A binder at this site on the DUF2285 domain-containing protein from Alphaproteobacteria faces a mixed chemical problem: the mostly helical surface sets acidic side chains and an arginine beside a hydrophobic patch. All structures and outcomes described here are computed, not measured.

The target sequence is: MDPENSHPIADVAPSDEHVTDYDRVHFKVYLRMLDAAKEGAAWEEVSSILLGIDPLREPVRAKRAYETHLARARWLAKDGYKDLLAGPA

The starting binder, a nanobody, is: QVQLVESGGGVVQPGRSLRLSCAASGFNFRDSKMGWYRQAPGKQRELVASIRGFSEKTNYADSVKGRFTISRDNSKNTMYLQMNSLKPEDTAVYYCAKLPFDSGLNSPTYWGQGTQVTVSS

Here is the predicted structure of the unmutated complex.
Amino acid sequence: MDPENSHPIADVAPSDEHVTDYDRVHFKVYLRMLDAAKEGAAWEEVSSILLGIDPLREPVRAKRAYETHLARARWLAKDGYKDLLAGPA
Amino acid sequence: QVQLVESGGGVVQPGRSLRLSCAASGFNFRDSKMGWYRQAPGKQRELVASIRGFSEKTNYADSVKGRFTISRDNSKNTMYLQMNSLKPEDTAVYYCAKLPFDSGLNSPTYWGQGTQVTVSS
Repeated sequence: MDPENSHPIADVAPSDEHVTDYDRVHFKVYLRMLDAAKEGAAWEEVSSILLGIDPLREPVRAKRAYETHLARARWLAKDGYKDLLAGPA
Repeated sequence: QVQLVESGGGVVQPGRSLRLSCAASGFNFRDSKMGWYRQAPGKQRELVASIRGFSEKTNYADSVKGRFTISRDNSKNTMYLQMNSLKPEDTAVYYCAKLPFDSGLNSPTYWGQGTQVTVSS
């Protein structure tokens, strides 16, 4: 049983100013998306494999999910991780 | 069943070219990251080139950059390695491999049988 079942992948990632429970559940997805972007993976490959949305059957849905989750991952890497690290070290 | 079958190896003089092919079956080739590895006698198998699914983004070992070109034809489920300006140091068994999405330091999940490339004067 995957912890992601309590928060299935959404079509649109959060845009909140703070890290959400959705973000915590899916932080591995975000890390994998950042790594895949560095390796030059196409959005179709990422959507299909990491987000579980078929880019050929549902291209609009798949692309929106990719773009919003990648943007969220980048925000987490730049600014949002500070919320995660704000506790004791 | 995943199958990877290499072909195109042979014996050539330095400076010549060879083109290797890898026929793939038993999996979704278009989505899969693929690679060419080589193993010289007494040495560890090393990555030569890799190519991603969809985007076909490529990566090369420094020793082959500018001389080798990896490519794929998704309509034929076939990956290629064009090897130009071959050197004796390129002598090895060349293997086709299916890579996981997050290969990282990675072990390929499936290997072909290998094809011998010998570059000698």

Numbering is sequential along each chain, with no antibody scheme. In the binder's CDR1, R30 rests on target L56 and K33 pairs with target E39. In CDR2, R52, F54, S55 and K57 meet the target between E39 and E45. In CDR3, F101 covers the hydrophobic patch and D102 pairs with target R32. All substitutions are in the binder, and the start is the initial running best.

The first candidate, F54A, removes a CDR2 ring that lies against target E44 and E45. Predicted affinity is much lower. No reliable pose emerges, but a methyl group probably cannot replace the ring's broad packing surface.

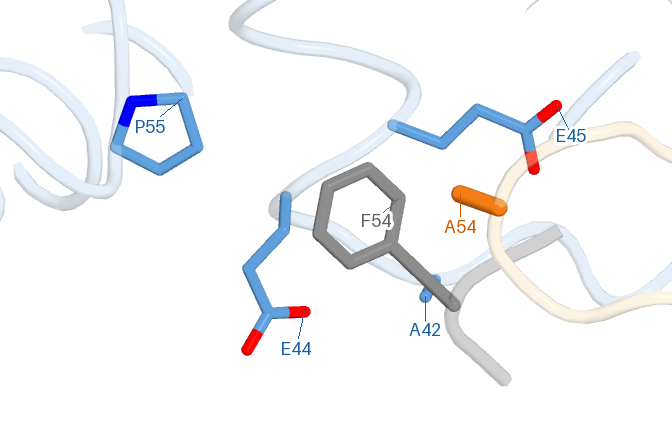
F54A near target A42, E44, E45 and P55, with the old side chain gray, the new one orange and target residues blue. These views use one predicted model apiece and draw its polar contacts as dashes; only those that persist from model to model count as bonds in the text.

R52L replaces the CDR2 arginine that forms salt bridges with target E39 and E45 and leans on A41. This is predicted to weaken binding greatly. The variant cannot be placed with confidence, plausibly because leucine offers these glutamates no opposing charge.

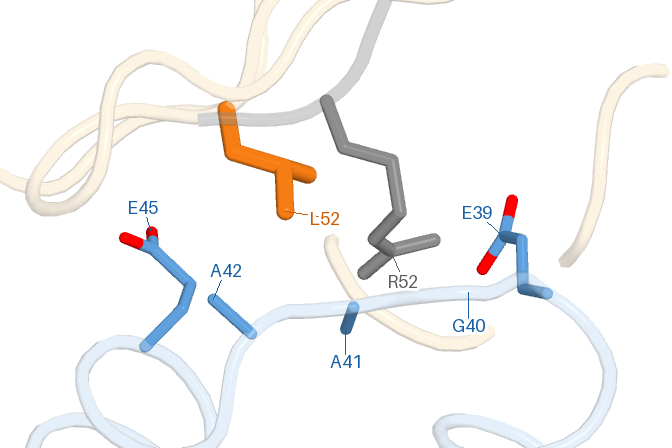
R52L with target E39, G40, A41, A42 and E45.

D31N changes a CDR1 aspartate that only grazes target E45, S48 and I49. The substitution is expected to help, and it joins the running best. N31 hydrogen-bonds to target S48. The amide likely suits this spot because it can donate a hydrogen bond and brings no negative charge near target E45.

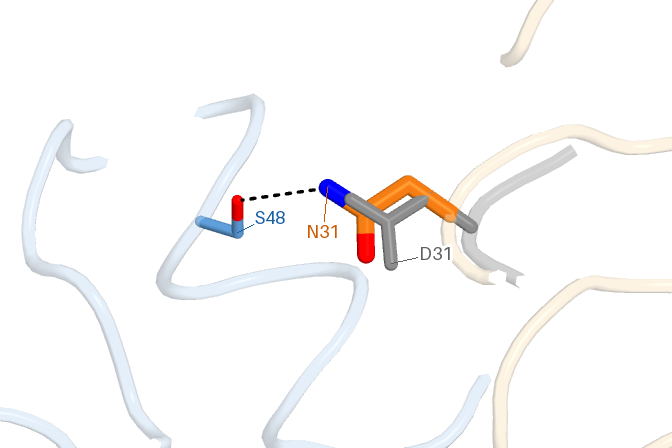
D31N beside target S48.

L105S and N106G together alter CDR3 residues that have no lasting contact with the target. Predicted affinity is higher, and both are carried forward. Neither new residue engages the target steadily, and binder K33 loses its salt bridge to target E39. The contacts do not explain the gain, and neither substitution can be credited alone.

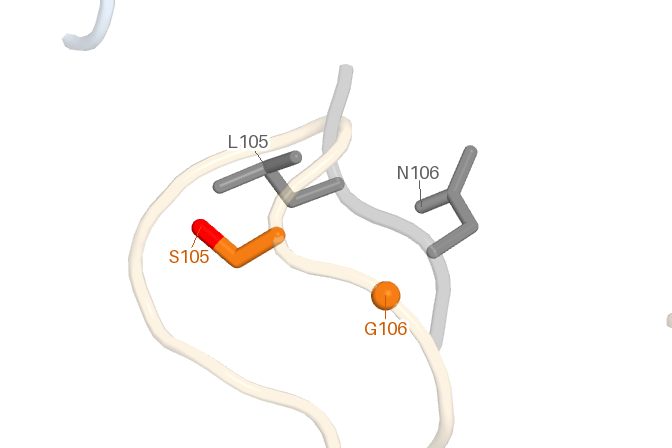
L105S and N106G in the binder.

D102E lengthens the CDR3 acid that pairs with target R32. It is expected to hurt substantially. E102 still forms the salt bridge and also lies against R32, so charge alone is insufficient. The extra methylene may fit poorly between the loop and the target helix.

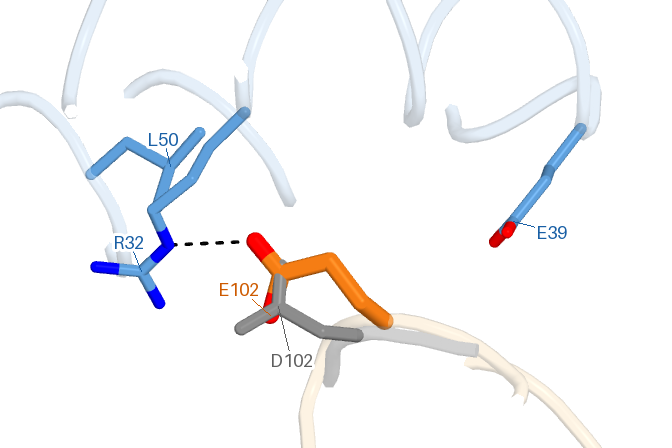
D102E with target R32, E39 and L50.

G53Y adds a large side chain in CDR2, where the glycine backbone hydrogen-bonds to target E45. Predicted affinity is far lower, and the binding pose is uncertain. Tyrosine may crowd this close approach or disfavor a backbone shape that glycine allows.

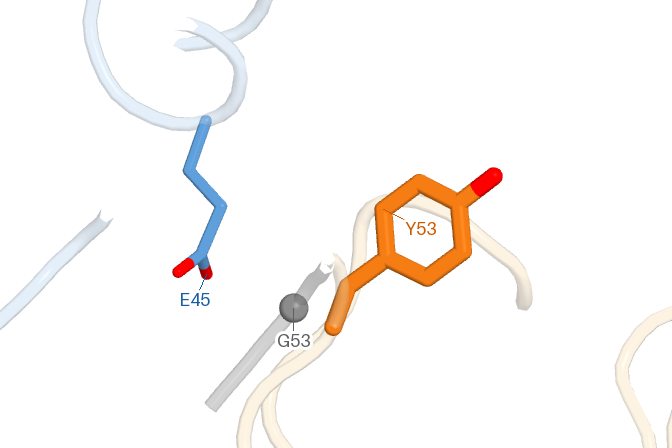
G53Y beside target E45.

F101Y puts a hydroxyl on the CDR3 ring nestled among target A36, E45, V46, I49 and L50. This is predicted to weaken binding sharply. With no dependable pose, the reason is an inference: a largely nonpolar pocket may have neither room nor a well-placed partner for the hydroxyl.

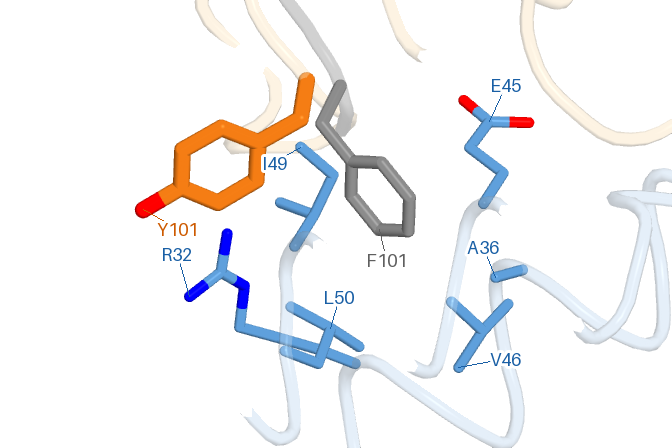
F101Y laid onto the earlier design's pose, with target R32, A36, E45, V46, I49 and L50.

D102L exchanges the CDR3 partner of target R32 for a hydrophobic residue. Predicted affinity is lower. L102 touches target R32, D35 and A36; binder S103 gains a backbone hydrogen bond to target E39, while binder R52 stops packing against target E45. Leucine branches like aspartate, so it may fit the space while only partly making up for the lost salt bridge.

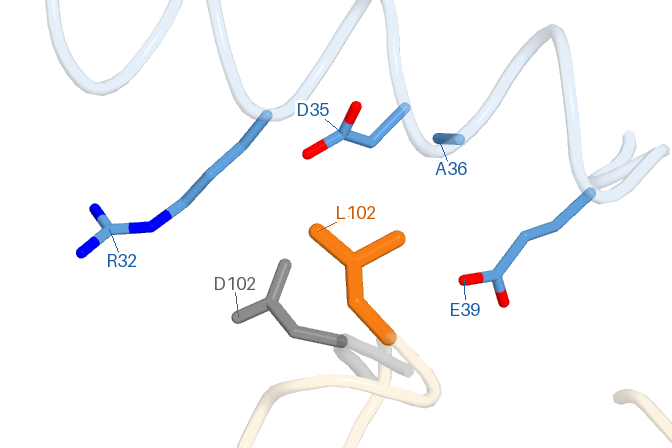
D102L with target R32, D35, A36 and E39.

The next candidate combines N31A with F101Y. In CDR1, N31 bonds to target S48 and touches I49, while F101 in CDR3 occupies the hydrophobic patch. The pair is expected to hurt severely, and no trustworthy pose results. F101Y alone already carries a large penalty, so the effect of N31A cannot be separated.

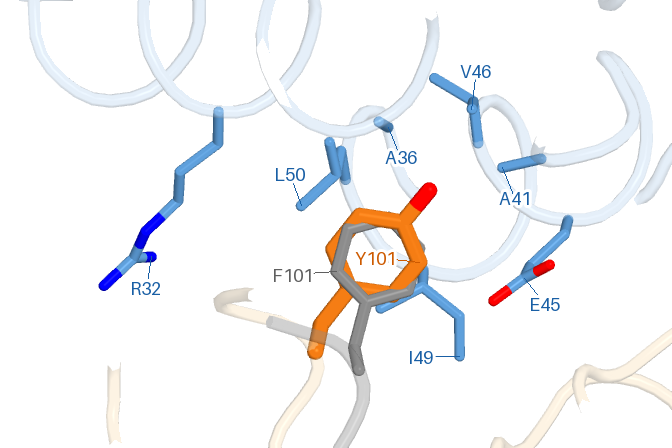
F101Y with target R32, A36, A41, E45, V46, I49 and L50.

F54S replaces the CDR2 ring, which in the running best spans target E44, E45, P55 and L56. Predicted affinity is much lower. S54 merely brushes target A42, E44 and E45, and binder R52 loses its packing on E45. Target D35 gains a hydrogen bond from binder S103 but also has the like charge of binder D102 nearby. As with alanine, a small side chain apparently leaves too much surface uncovered.

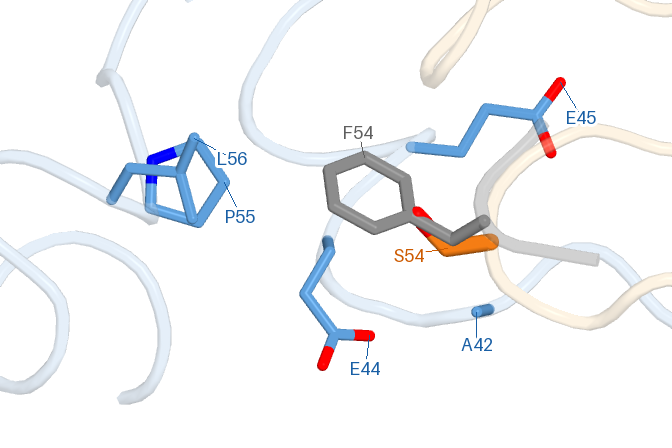
F54S with target A42, E44, E45, P55 and L56.

D102F sets an aromatic ring in place of the CDR3 aspartate paired with target R32. The change is predicted to weaken binding greatly, and it leaves the pose unresolved. Phenylalanine gives up the charge, as leucine does, and its greater bulk probably adds crowding.

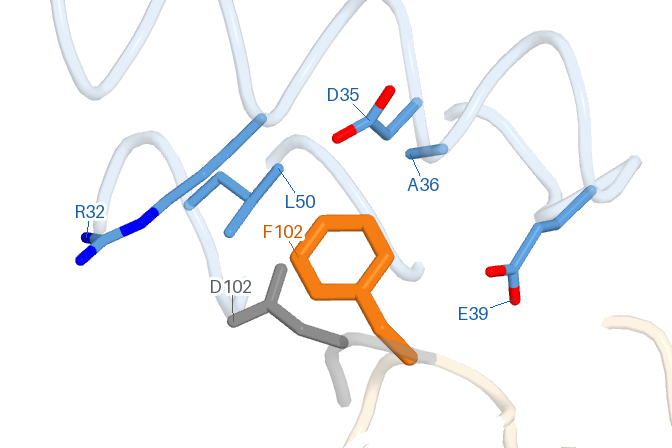
D102F with target R32, D35, A36, E39 and L50.

E56M changes a CDR2 glutamate that rests against target A42. Predicted affinity is far lower. M56 finds no stable contact with the target, and binder R52 no longer packs against target E45. An indirect disturbance of CDR2 is possible, though these small contact changes do not account for the size of the loss.

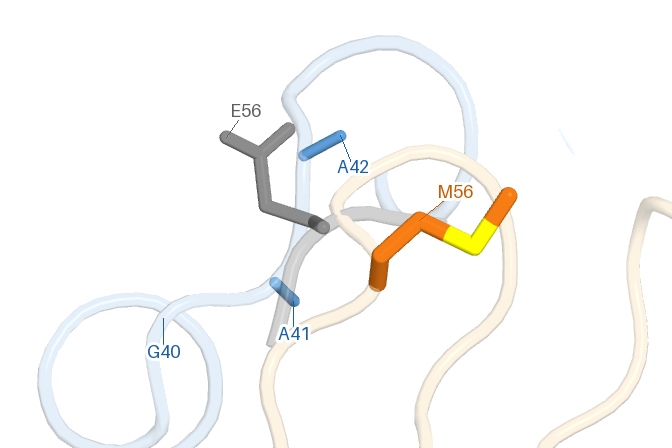
E56M near target G40, A41 and A42.

S103R replaces the CDR3 serine that hydrogen-bonds to target E39. It is expected to hurt. R103 forms a salt bridge with target D35 and lies along E39, and binder K57 gains contact with target G40. These additions may not repay the lost hydrogen bond and the cost of immobilizing a long, flexible side chain.

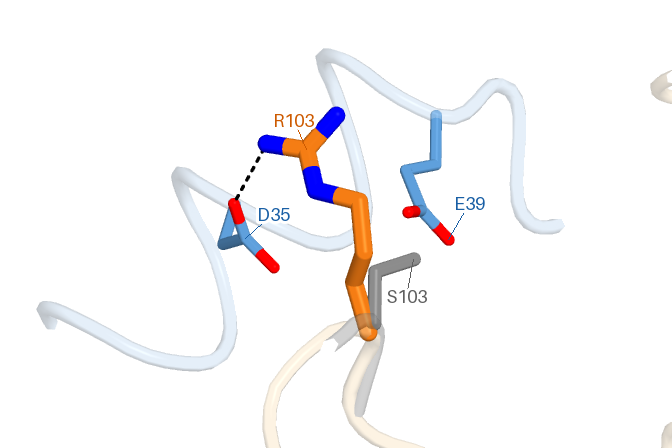
S103R with target D35 and E39.

R30H swaps the CDR1 arginine lying on target L56 for histidine. This is predicted to strengthen binding, and the candidate becomes the running best. H30 touches the same leucine, so the contacts give no clear explanation. A compact ring may simply give up less freedom on packing than arginine does.

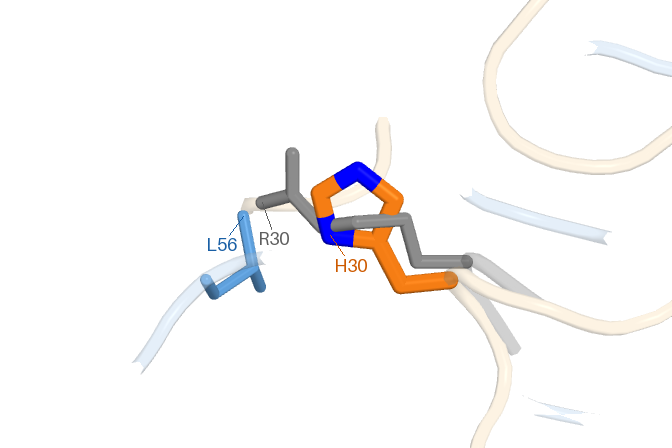
R30H beside target L56.

E56G removes the side chain of the CDR2 glutamate, which has no persistent target contact in the current running best. Predicted affinity is higher, and the substitution is kept. G56 makes no steady contact either. Since methionine also removes the charge and fares badly, glycine's small size or backbone freedom is a likelier cause than neutrality alone.

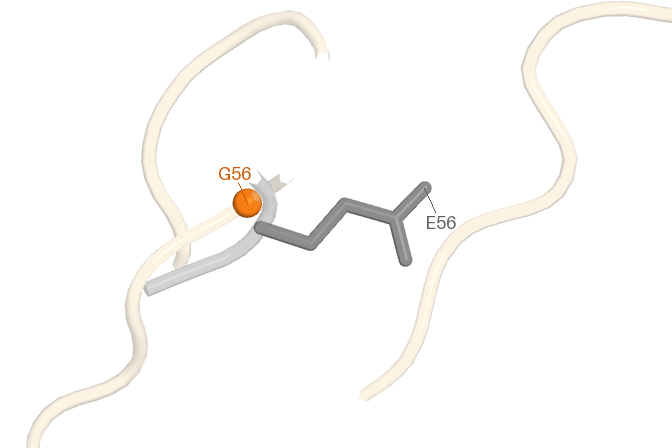
E56G in the binder.

D102Q puts a longer, neutral amide where the CDR3 aspartate both packs and forms a salt bridge with target R32. Predicted affinity is much lower. Q102 lies against R32 and hydrogen-bonds to its side chain and backbone, while binder S103 gains a backbone hydrogen bond to target E39. Taken with D102E, this suggests that extra length is costly here, with or without the charge.

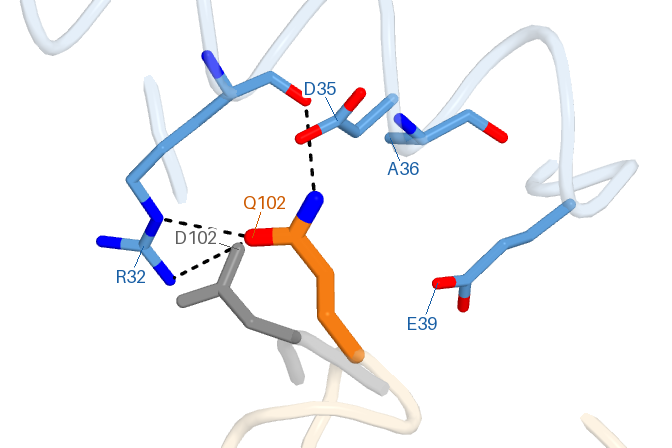
D102Q with target R32, D35, A36 and E39.

The best design overall carries R30H, D31N, E56G, L105S and N106G. Its predicted affinity is much higher than that of the start, and its interface is modelled with confidence.

Its sequence is: QVQLVESGGGVVQPGRSLRLSCAASGFNFHNSKMGWYRQAPGKQRELVASIRGFSGKTNYADSVKGRFTISRDNSKNTMYLQMNSLKPEDTAVYYCAKLPFDSGSGSPTYWGQGTQVTVSS

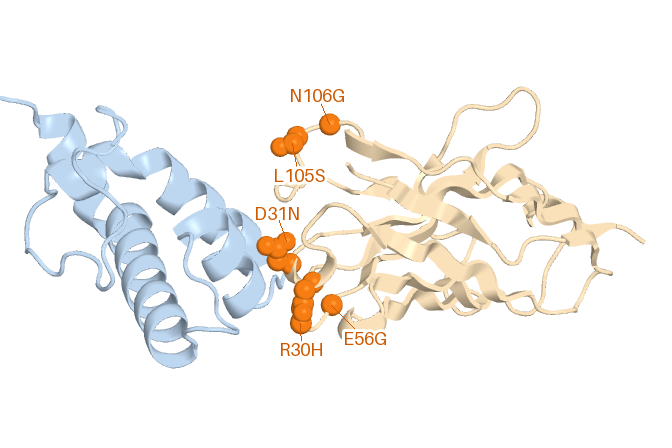
The whole final complex, with the target pale blue, the binder pale orange and the side chains that differ from the start as orange spheres.

The predictions favor a binder built around aromatic packing and well-placed charges. F101 fills the target patch formed by A36, E45, V46, I49 and L50, and binder F54 covers target E44, E45, P55 and L56. Binder R52 supplies positive charge to target E39 and E45, while neighboring G53 brings the binder's backbone up to E45. Opposite target R32, the short acid of binder D102 is preferred to every alternative tried.

Around that core, the predictions favor compact polar residues on the binder: N31 for target S48, S103 for target E39, and H30 against target L56. They also favor glycine at binder position 56 and the S105 and G106 pair, though none holds the target directly. The binder changes expected to hurt, and so best avoided, are a hydroxyl on the ring at 101, a small residue at 54, loss of the arginine at 52, bulk at 53, methionine at 56, arginine at 103, and a longer or uncharged side chain at 102, even one that adds contacts.